# Study Guide: A Nanobody Against LsrG, Swap by Swap

The target is the bacterial autoinducer 2-degrading protein LsrG: MFVVIANIQVKPECVDAFRAACAENSRNSIQEPGCLRFDVLQQHDDPTKFALFEIYRQPEDFAAHKETAHYAVWAEQAAAMQAGPRSSAKFRKLYPEDGQP

The starting nanobody, with each chain numbered sequentially as shown: QVQLQESGGGLVQPGGSLRLSCAASGSISSLYVIGWYRQVPGKERELVATILRNGDTWFADSARGRFTISRGNAKNTVYLQMNNLKPEDTAVYYCWSAESPDTEDRTWGQGTQVTVSS

In silico complex, binder last:
């Protein structure tokens, strides 16, 4: 399994709009055949900080995710709302093994 | 690199239609995404519509059901068909594109004025 974790901080006035943009992106992303999980996380002690926890079957499925309309729109909306550069990292899932995301 | 030029703006009555064109100086088939922003002076720009290289489209809620977007690959042109226009659609419409999902670089056109008179 191929895991992507993205970290985004948004401008305080954009928190609600960013949550809405992420909800739409997550709703559509989980319908992609190669997307197994798309969690939108808000930091408990700082509502301006978000993390996206994404699981794909293979790296090619993450590339396919970027070819979707819901990704392209989210990326444009997020760029306008970010308080600074977002970061992401890619991981191989080690544990737990099959049957648990 | 690729240059974009908008046309088709103008004055129209409410309920009318306009077709905006975005002509590219090169092949549009290689561009990751092409889309339209609009801006009312003194306000932030609004993303209105996009079309990806695979043909998938997106529209803002304010435009959905009234606007369509299409590619004319033989003419290297993207079209925005705007129907049932309303006074709140009055803005400068900008065409823009990106070459890759991994770049922040954008190419912009000069803009075309759309005015919907009440």
């Amino acid at each position: 399994m191929f895991v992507v974790i993205a970290n985004i901080q948004v401008k305080p006035e954009c928190v609600d709009a960013f949550r809405a943009a992420c909800a739409e992106n997550s709703r559509n992303s989980i319908q992609e055949p190669g997307c197994l999980r798309f969690d939108v996380l808000q930091q408990h002690d700082d509502p301006t900080k978000f993390a996206l926890f994404e699981i794909y079957r293979q790296p090619e499925d993450f590339a396919a995710h970027k070819e979707t309309a819901h990704y392209a729109v989210w990326a444009e909306q997020a760029a306008a709302m970010q308080a600074g550069p977002r970061s992401s990292a890619k991981f191989r899932k080690l544990y737990p093994e099959d049957g648990q995301p | 690199q690729v240059q974009l030029q908008e046309s088709g703006g103008g004055l129209v009555q409410p309920g009318g239609s306009l077709r905006l064109s975005c002509a590219a100086s090169g092949s549009i088939s290689s561009l990751y995404v092409i889309g339209w922003y609009r801006q009312v002076p003194g306000k932030e720009r609004e993303l209105v519509a996009t079309i990806l290289r695979n043909g998938d489209t997106w529209f803002a809620d304010s435009a959905r059901g009234r606007f369509t977007i299409s590619r004319g690959n033989a003419k290297n042109t993207v079209y925005l068909q705007m129907n049932n226009l309303k006074p709140e659609d009055t803005a400068v419409y900008y065409c823009w594109s990106a070459e890759s999902p991994d770049t922040e670089d954008r190419t912009w056109g000069q803009g075309t004025q759309v005015t919907v008179s009440s």

All structures and effects described here are computed from models and interface scores; none has been measured in an experiment.

## Step 1: Arg53 and Asp56

Q: Two CDR2 residues change in the parent sequence: valine in place of Arg53 and arginine in place of Asp56. Arg53 forms a salt bridge with the target's Glu67, while Asp56 only grazes Glu67 and Ala69. What happens to predicted affinity?

A: The pair is expected to reduce affinity, so the parent sequence stays as it is. The model gives no trustworthy placement for either new side chain. A likely reason is that valine has no charge with which to answer Glu67, and the new arginine does not appear to make up for it.

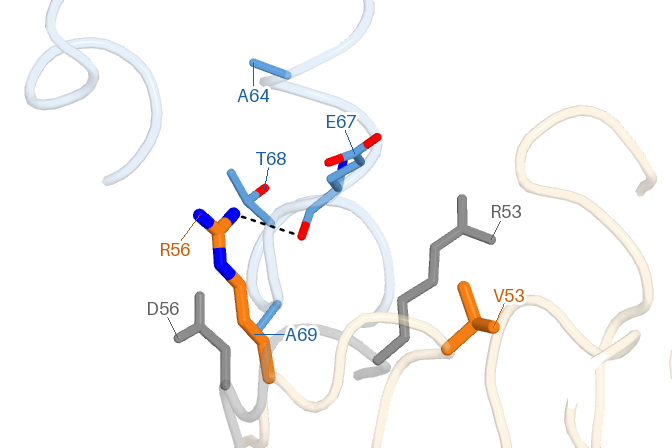
Arg53 to valine and Asp56 to arginine near target residues Ala64, Glu67, Thr68 and Ala69, with the old side chains gray, the new ones orange and the target blue. Each close-up shows one of several predicted models, with close polar atoms joined by dashes; only those that persist from model to model count as bonds in the text.

## Step 2: Tyr32 and Arg53

Q: Glutamine goes in place of Tyr32, and lysine in place of Arg53. Tyr32, in CDR1, hydrogen-bonds to the backbone of the target's Lys66 and rests against Glu67 and Ala72. Arg53 holds its salt bridge with Glu67. Does the interface tolerate this?

A: The pair is predicted to be strongly harmful, and the parent sequence is kept. Neither new contact can be read with confidence. Lysine keeps the positive charge, so the loss of tyrosine's aromatic ring is the more probable problem, though the two swaps are not separated.

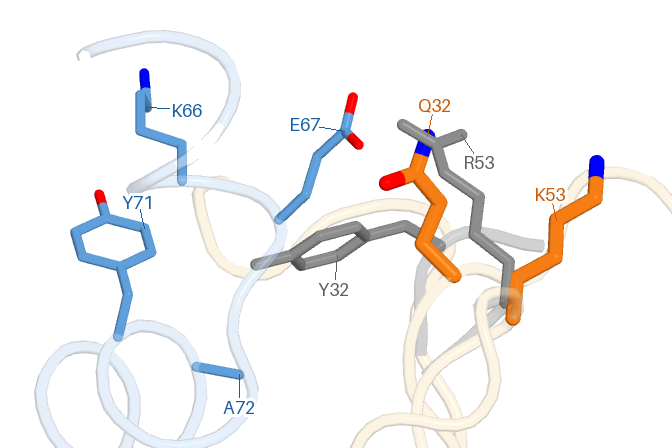
Tyr32 to glutamine and Arg53 to lysine, with target residues Lys66, Glu67, Tyr71 and Ala72.

## Step 3: Tyr32 and Asp56

Q: Now arginine stands in place of Tyr32 and lysine in place of Asp56. The tyrosine has the Lys66, Glu67 and Ala72 contacts already described; the aspartate has only its faint touch on Glu67 and Ala69. What is the forecast?

A: A large reduction in affinity is expected, and the parent sequence carries on unchanged. The modelled position of the new side chains is too uncertain to interpret. Arginine would bring a positive charge close to the target's Lys66, which probably repels it.

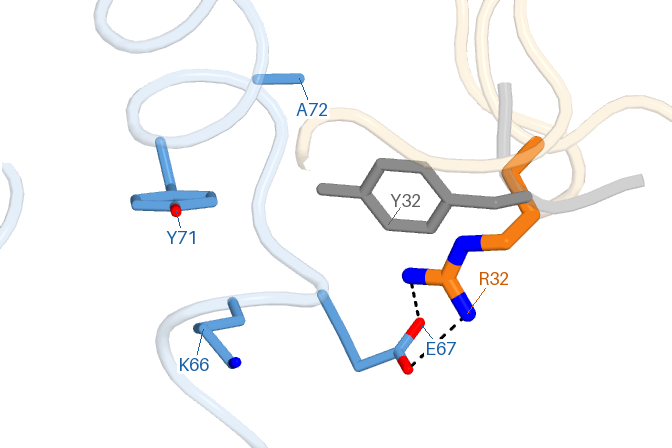
Tyr32 to arginine beside target residues Lys66, Glu67, Tyr71 and Ala72.

## Step 4: Leu52 and Arg106

Q: This step puts valine in place of Leu52 and isoleucine in place of Arg106. Leu52, in CDR2, sits against the target's Glu67, Thr68, Ala69 and Ala72. Arg106, in CDR3, makes a salt bridge with Glu76. Can two greasy side chains serve here?

A: They are predicted to be harmful together, and the parent sequence remains in place. No dependable contacts emerge for either. Isoleucine cannot pair with the charge on Glu76, and valine is slightly smaller than leucine; either loss could contribute.

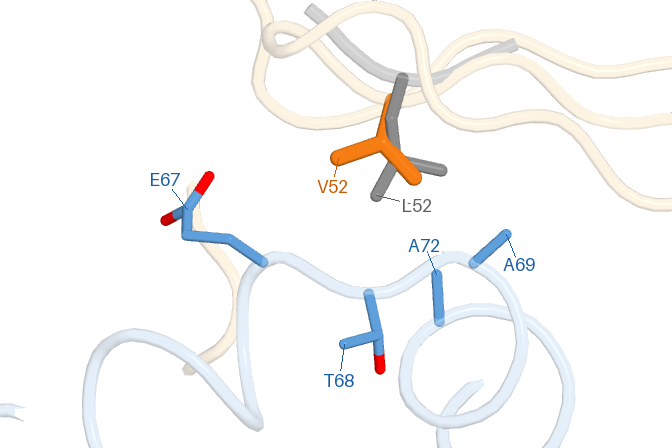
Leu52 to valine, with target residues Glu67, Thr68, Ala69 and Ala72.

## Step 5: Asp56 and Pro101

Q: Methionine replaces Asp56, and isoleucine replaces Pro101. The aspartate hardly meets the target, whereas Pro101, in CDR3, lies against Lys66. How does the design respond?

A: Badly, according to the prediction: affinity is expected to fall by a wide margin, and the parent sequence is retained. With no reliable pose for the new residues, the contacts do not explain the result or show which swap matters more.

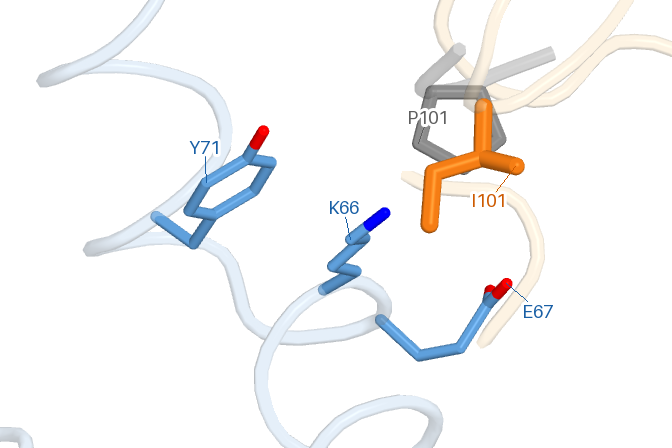
Pro101 to isoleucine, laid onto the earlier design's pose, near target residues Lys66, Glu67 and Tyr71.

## Step 6: Trp58 and Arg106

Q: Tyrosine takes the place of Trp58, and lysine the place of Arg106. Trp58, in CDR2, rests against the target's Val73; Arg106 pairs with Glu76. Both swaps look conservative. Are they harmless?

A: No, they are predicted to be strongly harmful, and the parent sequence is not altered. The new contacts cannot be placed with confidence. Lysine still carries a positive charge, so lost charge is not the explanation; tyrosine's smaller ring may cover Val73 less well.

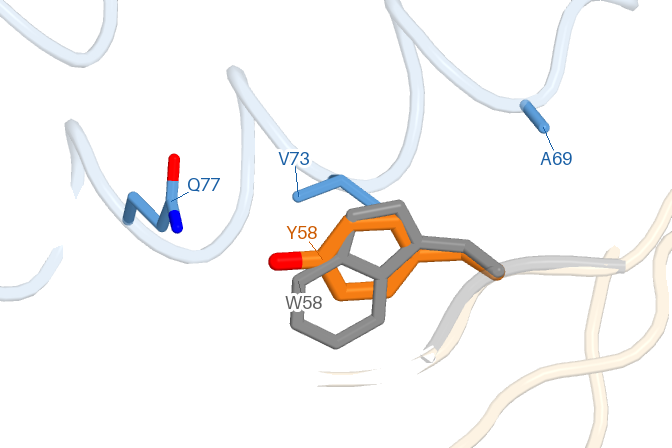
Trp58 to tyrosine, laid onto the earlier design's pose, with target residues Ala69, Val73 and Gln77.

## Step 7: Tyr32 and Thr57

Q: Valine comes in place of Tyr32, and proline in place of Thr57, a CDR2 residue with only a slight touch on the target's Ala69. Tyr32 still has its Lys66 backbone hydrogen bond and its contacts with Glu67 and Ala72. What follows?

A: Affinity is expected to drop greatly, leaving the parent sequence as before. The model does not settle on a believable arrangement. Valine has neither an aromatic ring nor a polar group, so it probably cannot replace what tyrosine does, although proline may also play a part.

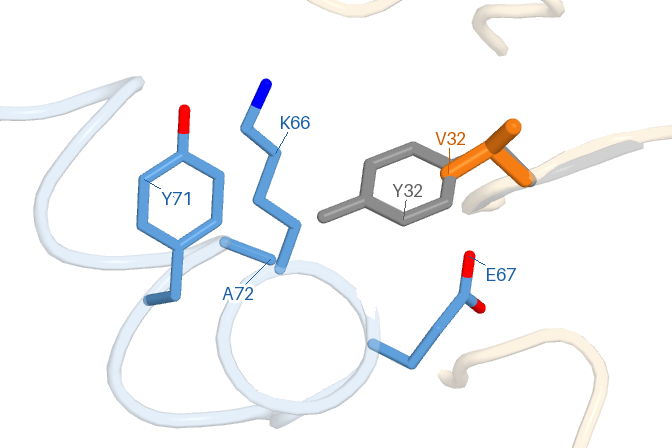
Tyr32 to valine, laid onto the earlier design's pose, near target residues Lys66, Glu67, Tyr71 and Ala72.

## Step 8: Asn54 and Arg106

Q: Glutamine is placed at both sites, in place of Asn54 and of Arg106. Asn54, in CDR2, hydrogen-bonds to the backbone of the target's Glu67, and Arg106 forms the salt bridge with Glu76. Is glutamine a fair substitute?

A: The prediction is strongly harmful, and the parent sequence holds its place. Neither glutamine has a contact that can be trusted. Glutamine is neutral, so the charge pairing with Glu76 is lost, which is a plausible part of the cost.

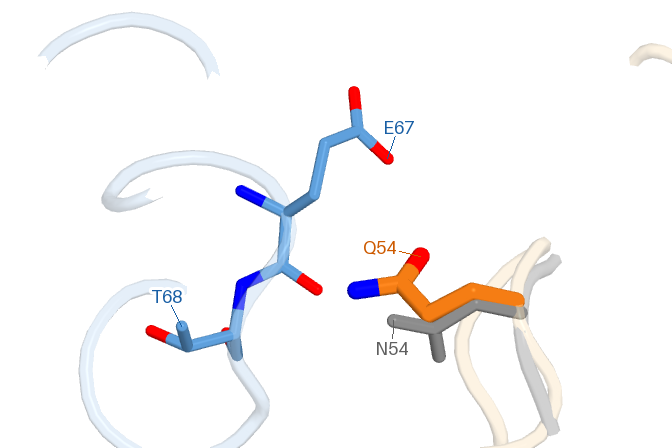
Asn54 to glutamine, laid onto the earlier design's pose, beside target residues Glu67 and Thr68.

## Step 9: Leu52 and Arg106

Q: Valine again stands in place of Leu52, this time with alanine in place of Arg106. The old residues cover the Glu67 to Ala72 stretch of the target and pair with Glu76, respectively. Does a small residue at 106 fare differently from isoleucine?

A: Not in direction: the pair is expected to reduce affinity, and the parent sequence continues. No firm pose is available. Alanine, like isoleucine, has no charge to offer Glu76, which fits the loss without proving its cause.

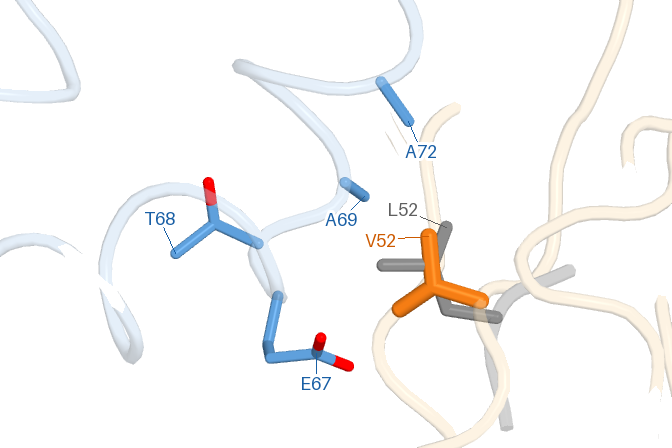
Leu52 to valine in this second pairing, with target residues Glu67, Thr68, Ala69 and Ala72.

## Step 10: Tyr32 and Trp58

Q: Arginine replaces Tyr32 and tyrosine replaces Trp58. One old residue contacts Lys66, Glu67 and Ala72 of the target; the other rests against Val73. What does the model expect?

A: It expects a severe loss of affinity, so the parent sequence is kept. The new side chains have no well-defined contacts. Arginine near Lys66 again suggests charge repulsion, but the swap at Trp58 may share the blame.

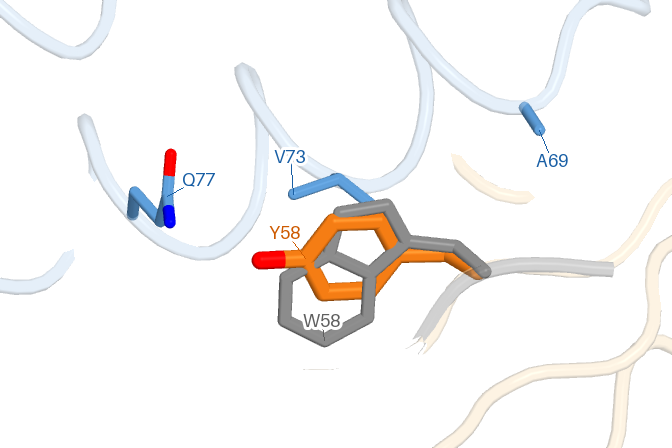
Trp58 to tyrosine, laid onto the earlier design's pose, with target residues Ala69, Val73 and Gln77.

## Step 11: Ala98 and Thr103

Q: Two CDR3 residues without steady target contacts change: lysine in place of Ala98 and serine in place of Thr103. What can be gained where little is being touched?

A: A great deal, by prediction: the pair is expected to enhance affinity strongly, and both swaps enter the parent sequence. Lys98 now forms a salt bridge with the target's Glu76, while Ser103 still has no steady contact. The new pairing of opposite charges is the likelier source of the gain, though the swaps are not tested apart.

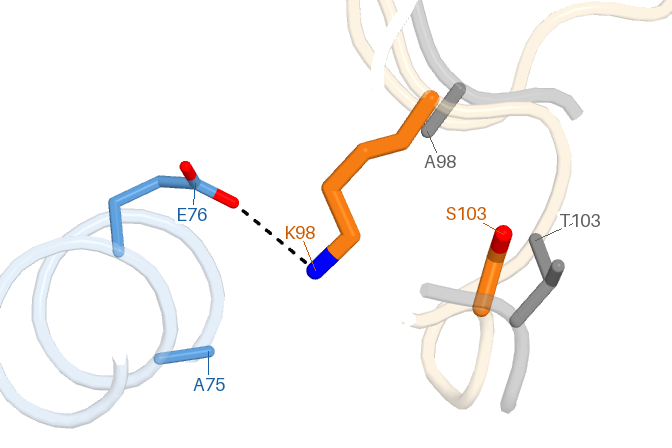
Ala98 to lysine and Thr103 to serine, near target residues Ala75 and Glu76.

## Step 12: Thr50 and Pro101

Q: Working from the parent sequence with Lys98 and Ser103, isoleucine goes in place of Thr50 and asparagine in place of Pro101. Thr50, in CDR2, just reaches the target's Val73; Pro101 lies against Lys66. What is the effect?

A: The pair is predicted to be helpful, and the parent sequence now carries both. Asn101 keeps the Lys66 contact and adds a hydrogen bond to Glu67, while Ile50 lightly meets Ala69, Ala72 and Val73. Asparagine's polar side chain probably helps, but Ile50 may contribute too.

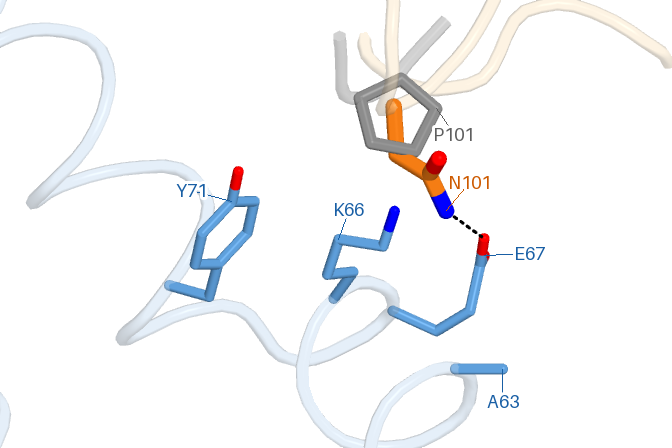
Pro101 to asparagine, with target residues Ala63, Lys66, Glu67 and Tyr71.

## Step 13: Tyr32 and Asp102

Q: Phenylalanine takes the place of Tyr32, and glycine that of Asp102. Tyr32 keeps its Lys66 backbone hydrogen bond and its contacts with Glu67 and Ala72; Asp102, in CDR3, now comes only marginally near Lys66. Is the aromatic ring enough?

A: Apparently not: the pair is predicted to be strongly harmful, and the parent sequence stands. The model cannot place the new residues securely. Phenylalanine lacks tyrosine's hydroxyl and so cannot make its hydrogen bond, a probable cost, though glycine's effect is not separated.

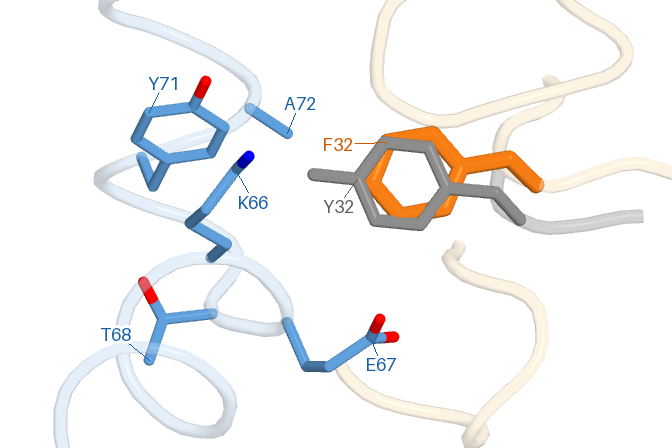
Tyr32 to phenylalanine, near target residues Lys66, Glu67, Thr68, Tyr71 and Ala72.

## Step 14: Trp58 and Asn101

Q: Tyrosine replaces Trp58, and proline returns in place of Asn101. Trp58 rests against Val73 of the target; Asn101 touches Lys66 and hydrogen-bonds to Glu67. Where does this lead?

A: It is expected to reduce affinity, and the parent sequence is unchanged. Tyr58 still meets Val73 and Pro101 still meets Lys66, but the Glu67 hydrogen bond is gone. Leu47 also loses Glu76, and Leu52 loses Thr68. Proline's side chain cannot hydrogen-bond, which probably accounts for part of the loss.

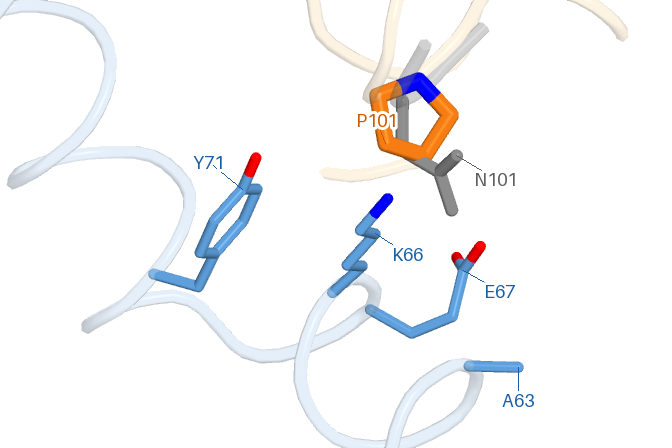
Asn101 to proline, with target residues Ala63, Lys66, Glu67 and Tyr71.

## Step 15: Tyr32 and Asn101

Q: Arginine goes in place of both Tyr32 and Asn101, two residues that each contact the target's Lys66 and Glu67. Could the added positive charge suit Glu67?

A: The prediction says no: affinity should fall sharply, and the parent sequence is preserved. Neither arginine has a dependable pose. Repulsion from the nearby Lys66 may outweigh any attraction to Glu67.

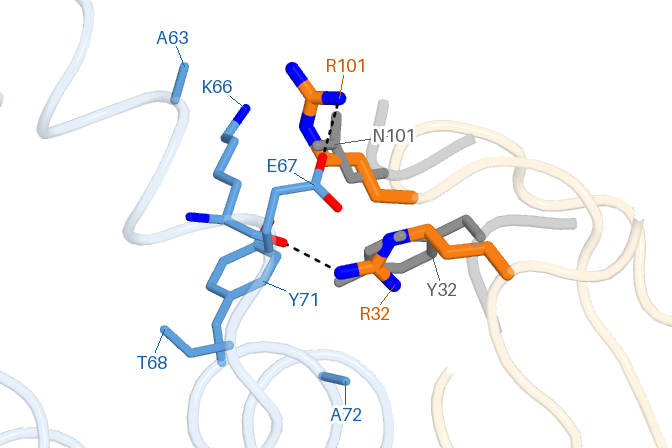
Tyr32 and Asn101 to arginine, near target residues Ala63, Lys66, Glu67, Thr68, Tyr71 and Ala72.

## Step 16: Tyr32 and Asn101 again

Q: Arginine again replaces Asn101, but glycine now replaces Tyr32. The old contacts are those of the previous step. Does removing the side chain at 32 ease matters?

A: The swaps are still predicted to be strongly harmful, and the parent sequence persists. No confident contacts can be assigned. Glycine has no side chain to replace tyrosine's contacts, a likely loss, while Arg101 remains a possible contributor.

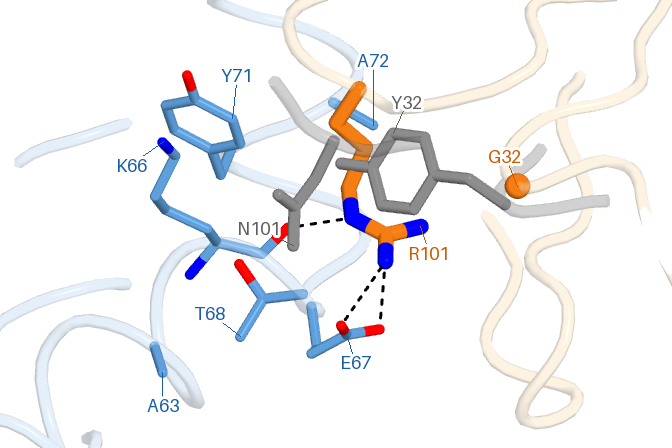
Tyr32 to glycine and Asn101 to arginine, with target residues Ala63, Lys66, Glu67, Thr68, Tyr71 and Ala72.

## Step 17: Leu52 and Asn101

Q: Histidine stands in place of Leu52, and leucine in place of Asn101. In the current parent sequence, Leu52 sits against Thr68 and Ala69 of the target, and Asn101 contacts Lys66 and Glu67. Do the new shapes fit?

A: A large loss of affinity is expected, so the parent sequence is retained. His52 reaches Glu67, Thr68 and Ala69, and Leu101 meets Lys66 and Tyr71. The binder's Trp58 and Arg64 gain polar contacts with the target's Glu24, and Ile50 settles on Val73. Yet Tyr32 loses Glu67, and Tyr37 and Leu47 lose Glu76. Leucine cannot replace asparagine's hydrogen bond, which may be one cost among several.

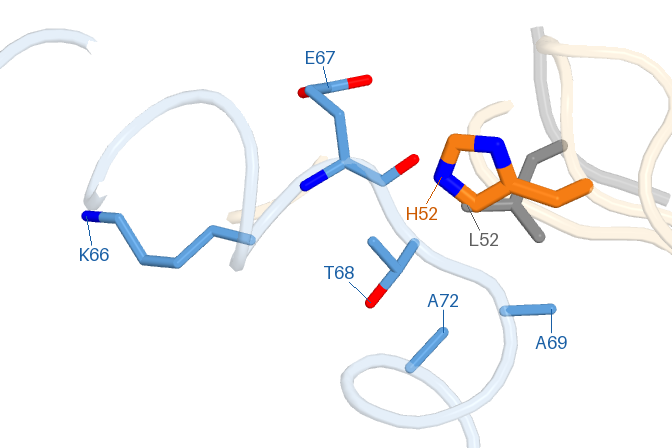
Leu52 to histidine, beside target residues Lys66, Glu67, Thr68, Ala69 and Ala72.

## Step 18: Leu52 and Asn54

Q: Proline takes the place of Leu52, and serine the place of Asn54. Leu52 covers Thr68 and Ala69 of the target; Asn54 hydrogen-bonds to the backbone of Glu67. Can the smaller pair hold on?

A: It is predicted to be harmful, and the parent sequence remains. Ser54 keeps the Glu67 backbone hydrogen bond, and Ile50 gains firmer contact with Ala72 and Val73. However, Pro52 meets only Ala69, and Tyr32 loses Ala72. Proline's smaller side chain probably covers the surface less well.

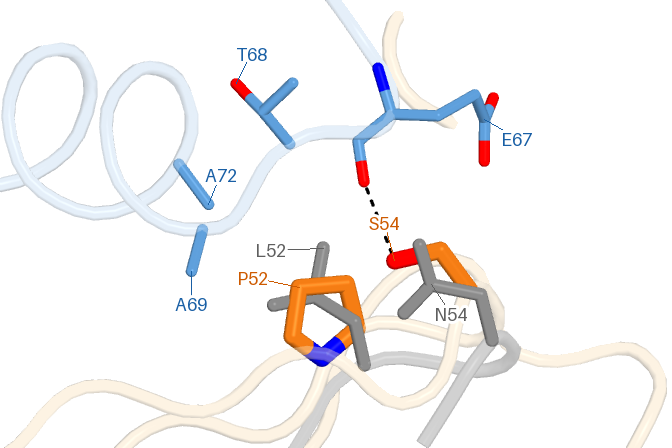
Leu52 to proline and Asn54 to serine, with target residues Glu67, Thr68, Ala69 and Ala72.

## Step 19: Tyr32 and Asp56

Q: Asparagine replaces Tyr32 and glutamate replaces Asp56. Tyr32 has its familiar contacts with Lys66, Glu67 and Ala72; Asp56 has no steady target contact in the current parent sequence. Do new contacts at 56 compensate?

A: They do not seem to: the pair is expected to reduce affinity greatly, and the parent sequence is kept. Glu56 gains Thr68 and Ala69, including a hydrogen bond to the backbone of Ala69, and Ile50 gains Ala72 and Val73. But Asn32 makes only faint contact with Lys66 and Glu67, and Asn101 trades its earlier contacts for a hydrogen bond to the Lys66 backbone. The loss of tyrosine's aromatic ring is a probable cause.

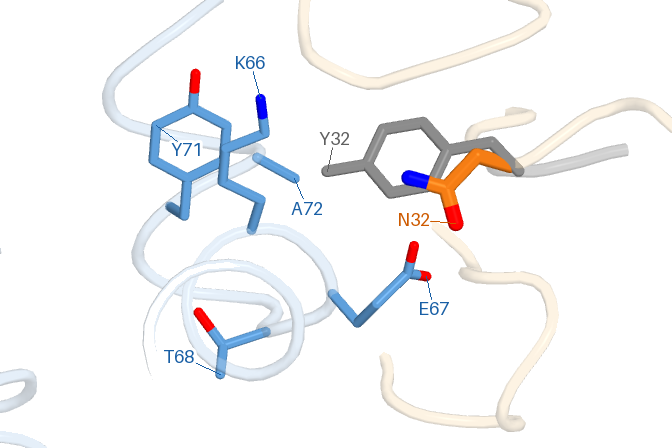
Tyr32 to asparagine, near target residues Lys66, Glu67, Thr68, Tyr71 and Ala72.

## The Best Design

The best predicted design is the parent sequence as it stands after step 12, with Ile50, Lys98, Asn101 and Ser103. It is predicted to be far better than the start: QVQLQESGGGLVQPGGSLRLSCAASGSISSLYVIGWYRQVPGKERELVAIILRNGDTWFADSARGRFTISRGNAKNTVYLQMNNLKPEDTAVYYCWSKESNDSEDRTWGQGTQVTVSS

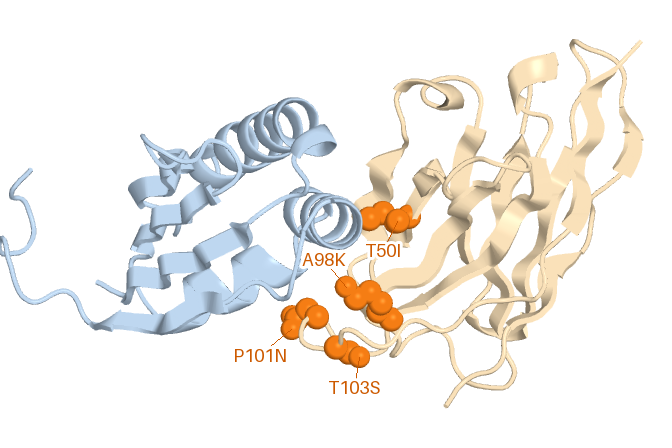
The whole final complex, with the target pale blue, the binder pale orange and the side chains that differ from the start shown as orange spheres.

## What This Target Wants from a Binder

The predictions favor a binder that answers the charges around Lys66, Glu67 and Glu76 of the target while covering the small side chains between them. Because every step pairs two swaps, these lessons are tendencies rather than isolated effects.

Position 32 favors tyrosine, which offers both a ring and a hydroxyl. Every replacement tried there, whether polar, charged, greasy or absent, falls in a strongly harmful pair. Leucine is favored at 52 over valine, histidine or proline, and tryptophan at 58 over tyrosine.

Facing Glu76, Lys98 is the most promising addition, and Arg106 is best left alone: neutral replacements do poorly, and so does lysine in its one pairing. Arg53, opposite Glu67, is also best kept. At 54, asparagine is favored; serine preserves its hydrogen bond but still sits in a harmful pair.

At 101, asparagine appears in the helpful pair, while proline, isoleucine, leucine and arginine all appear in harmful ones. Isoleucine at 50 is compatible with the best design, but its own share is unknown. Changes at 56 bring no predicted gain, even when they add contacts. Above all, avoid trading away the tyrosine at 32, and be wary of extra positive charge beside Lys66.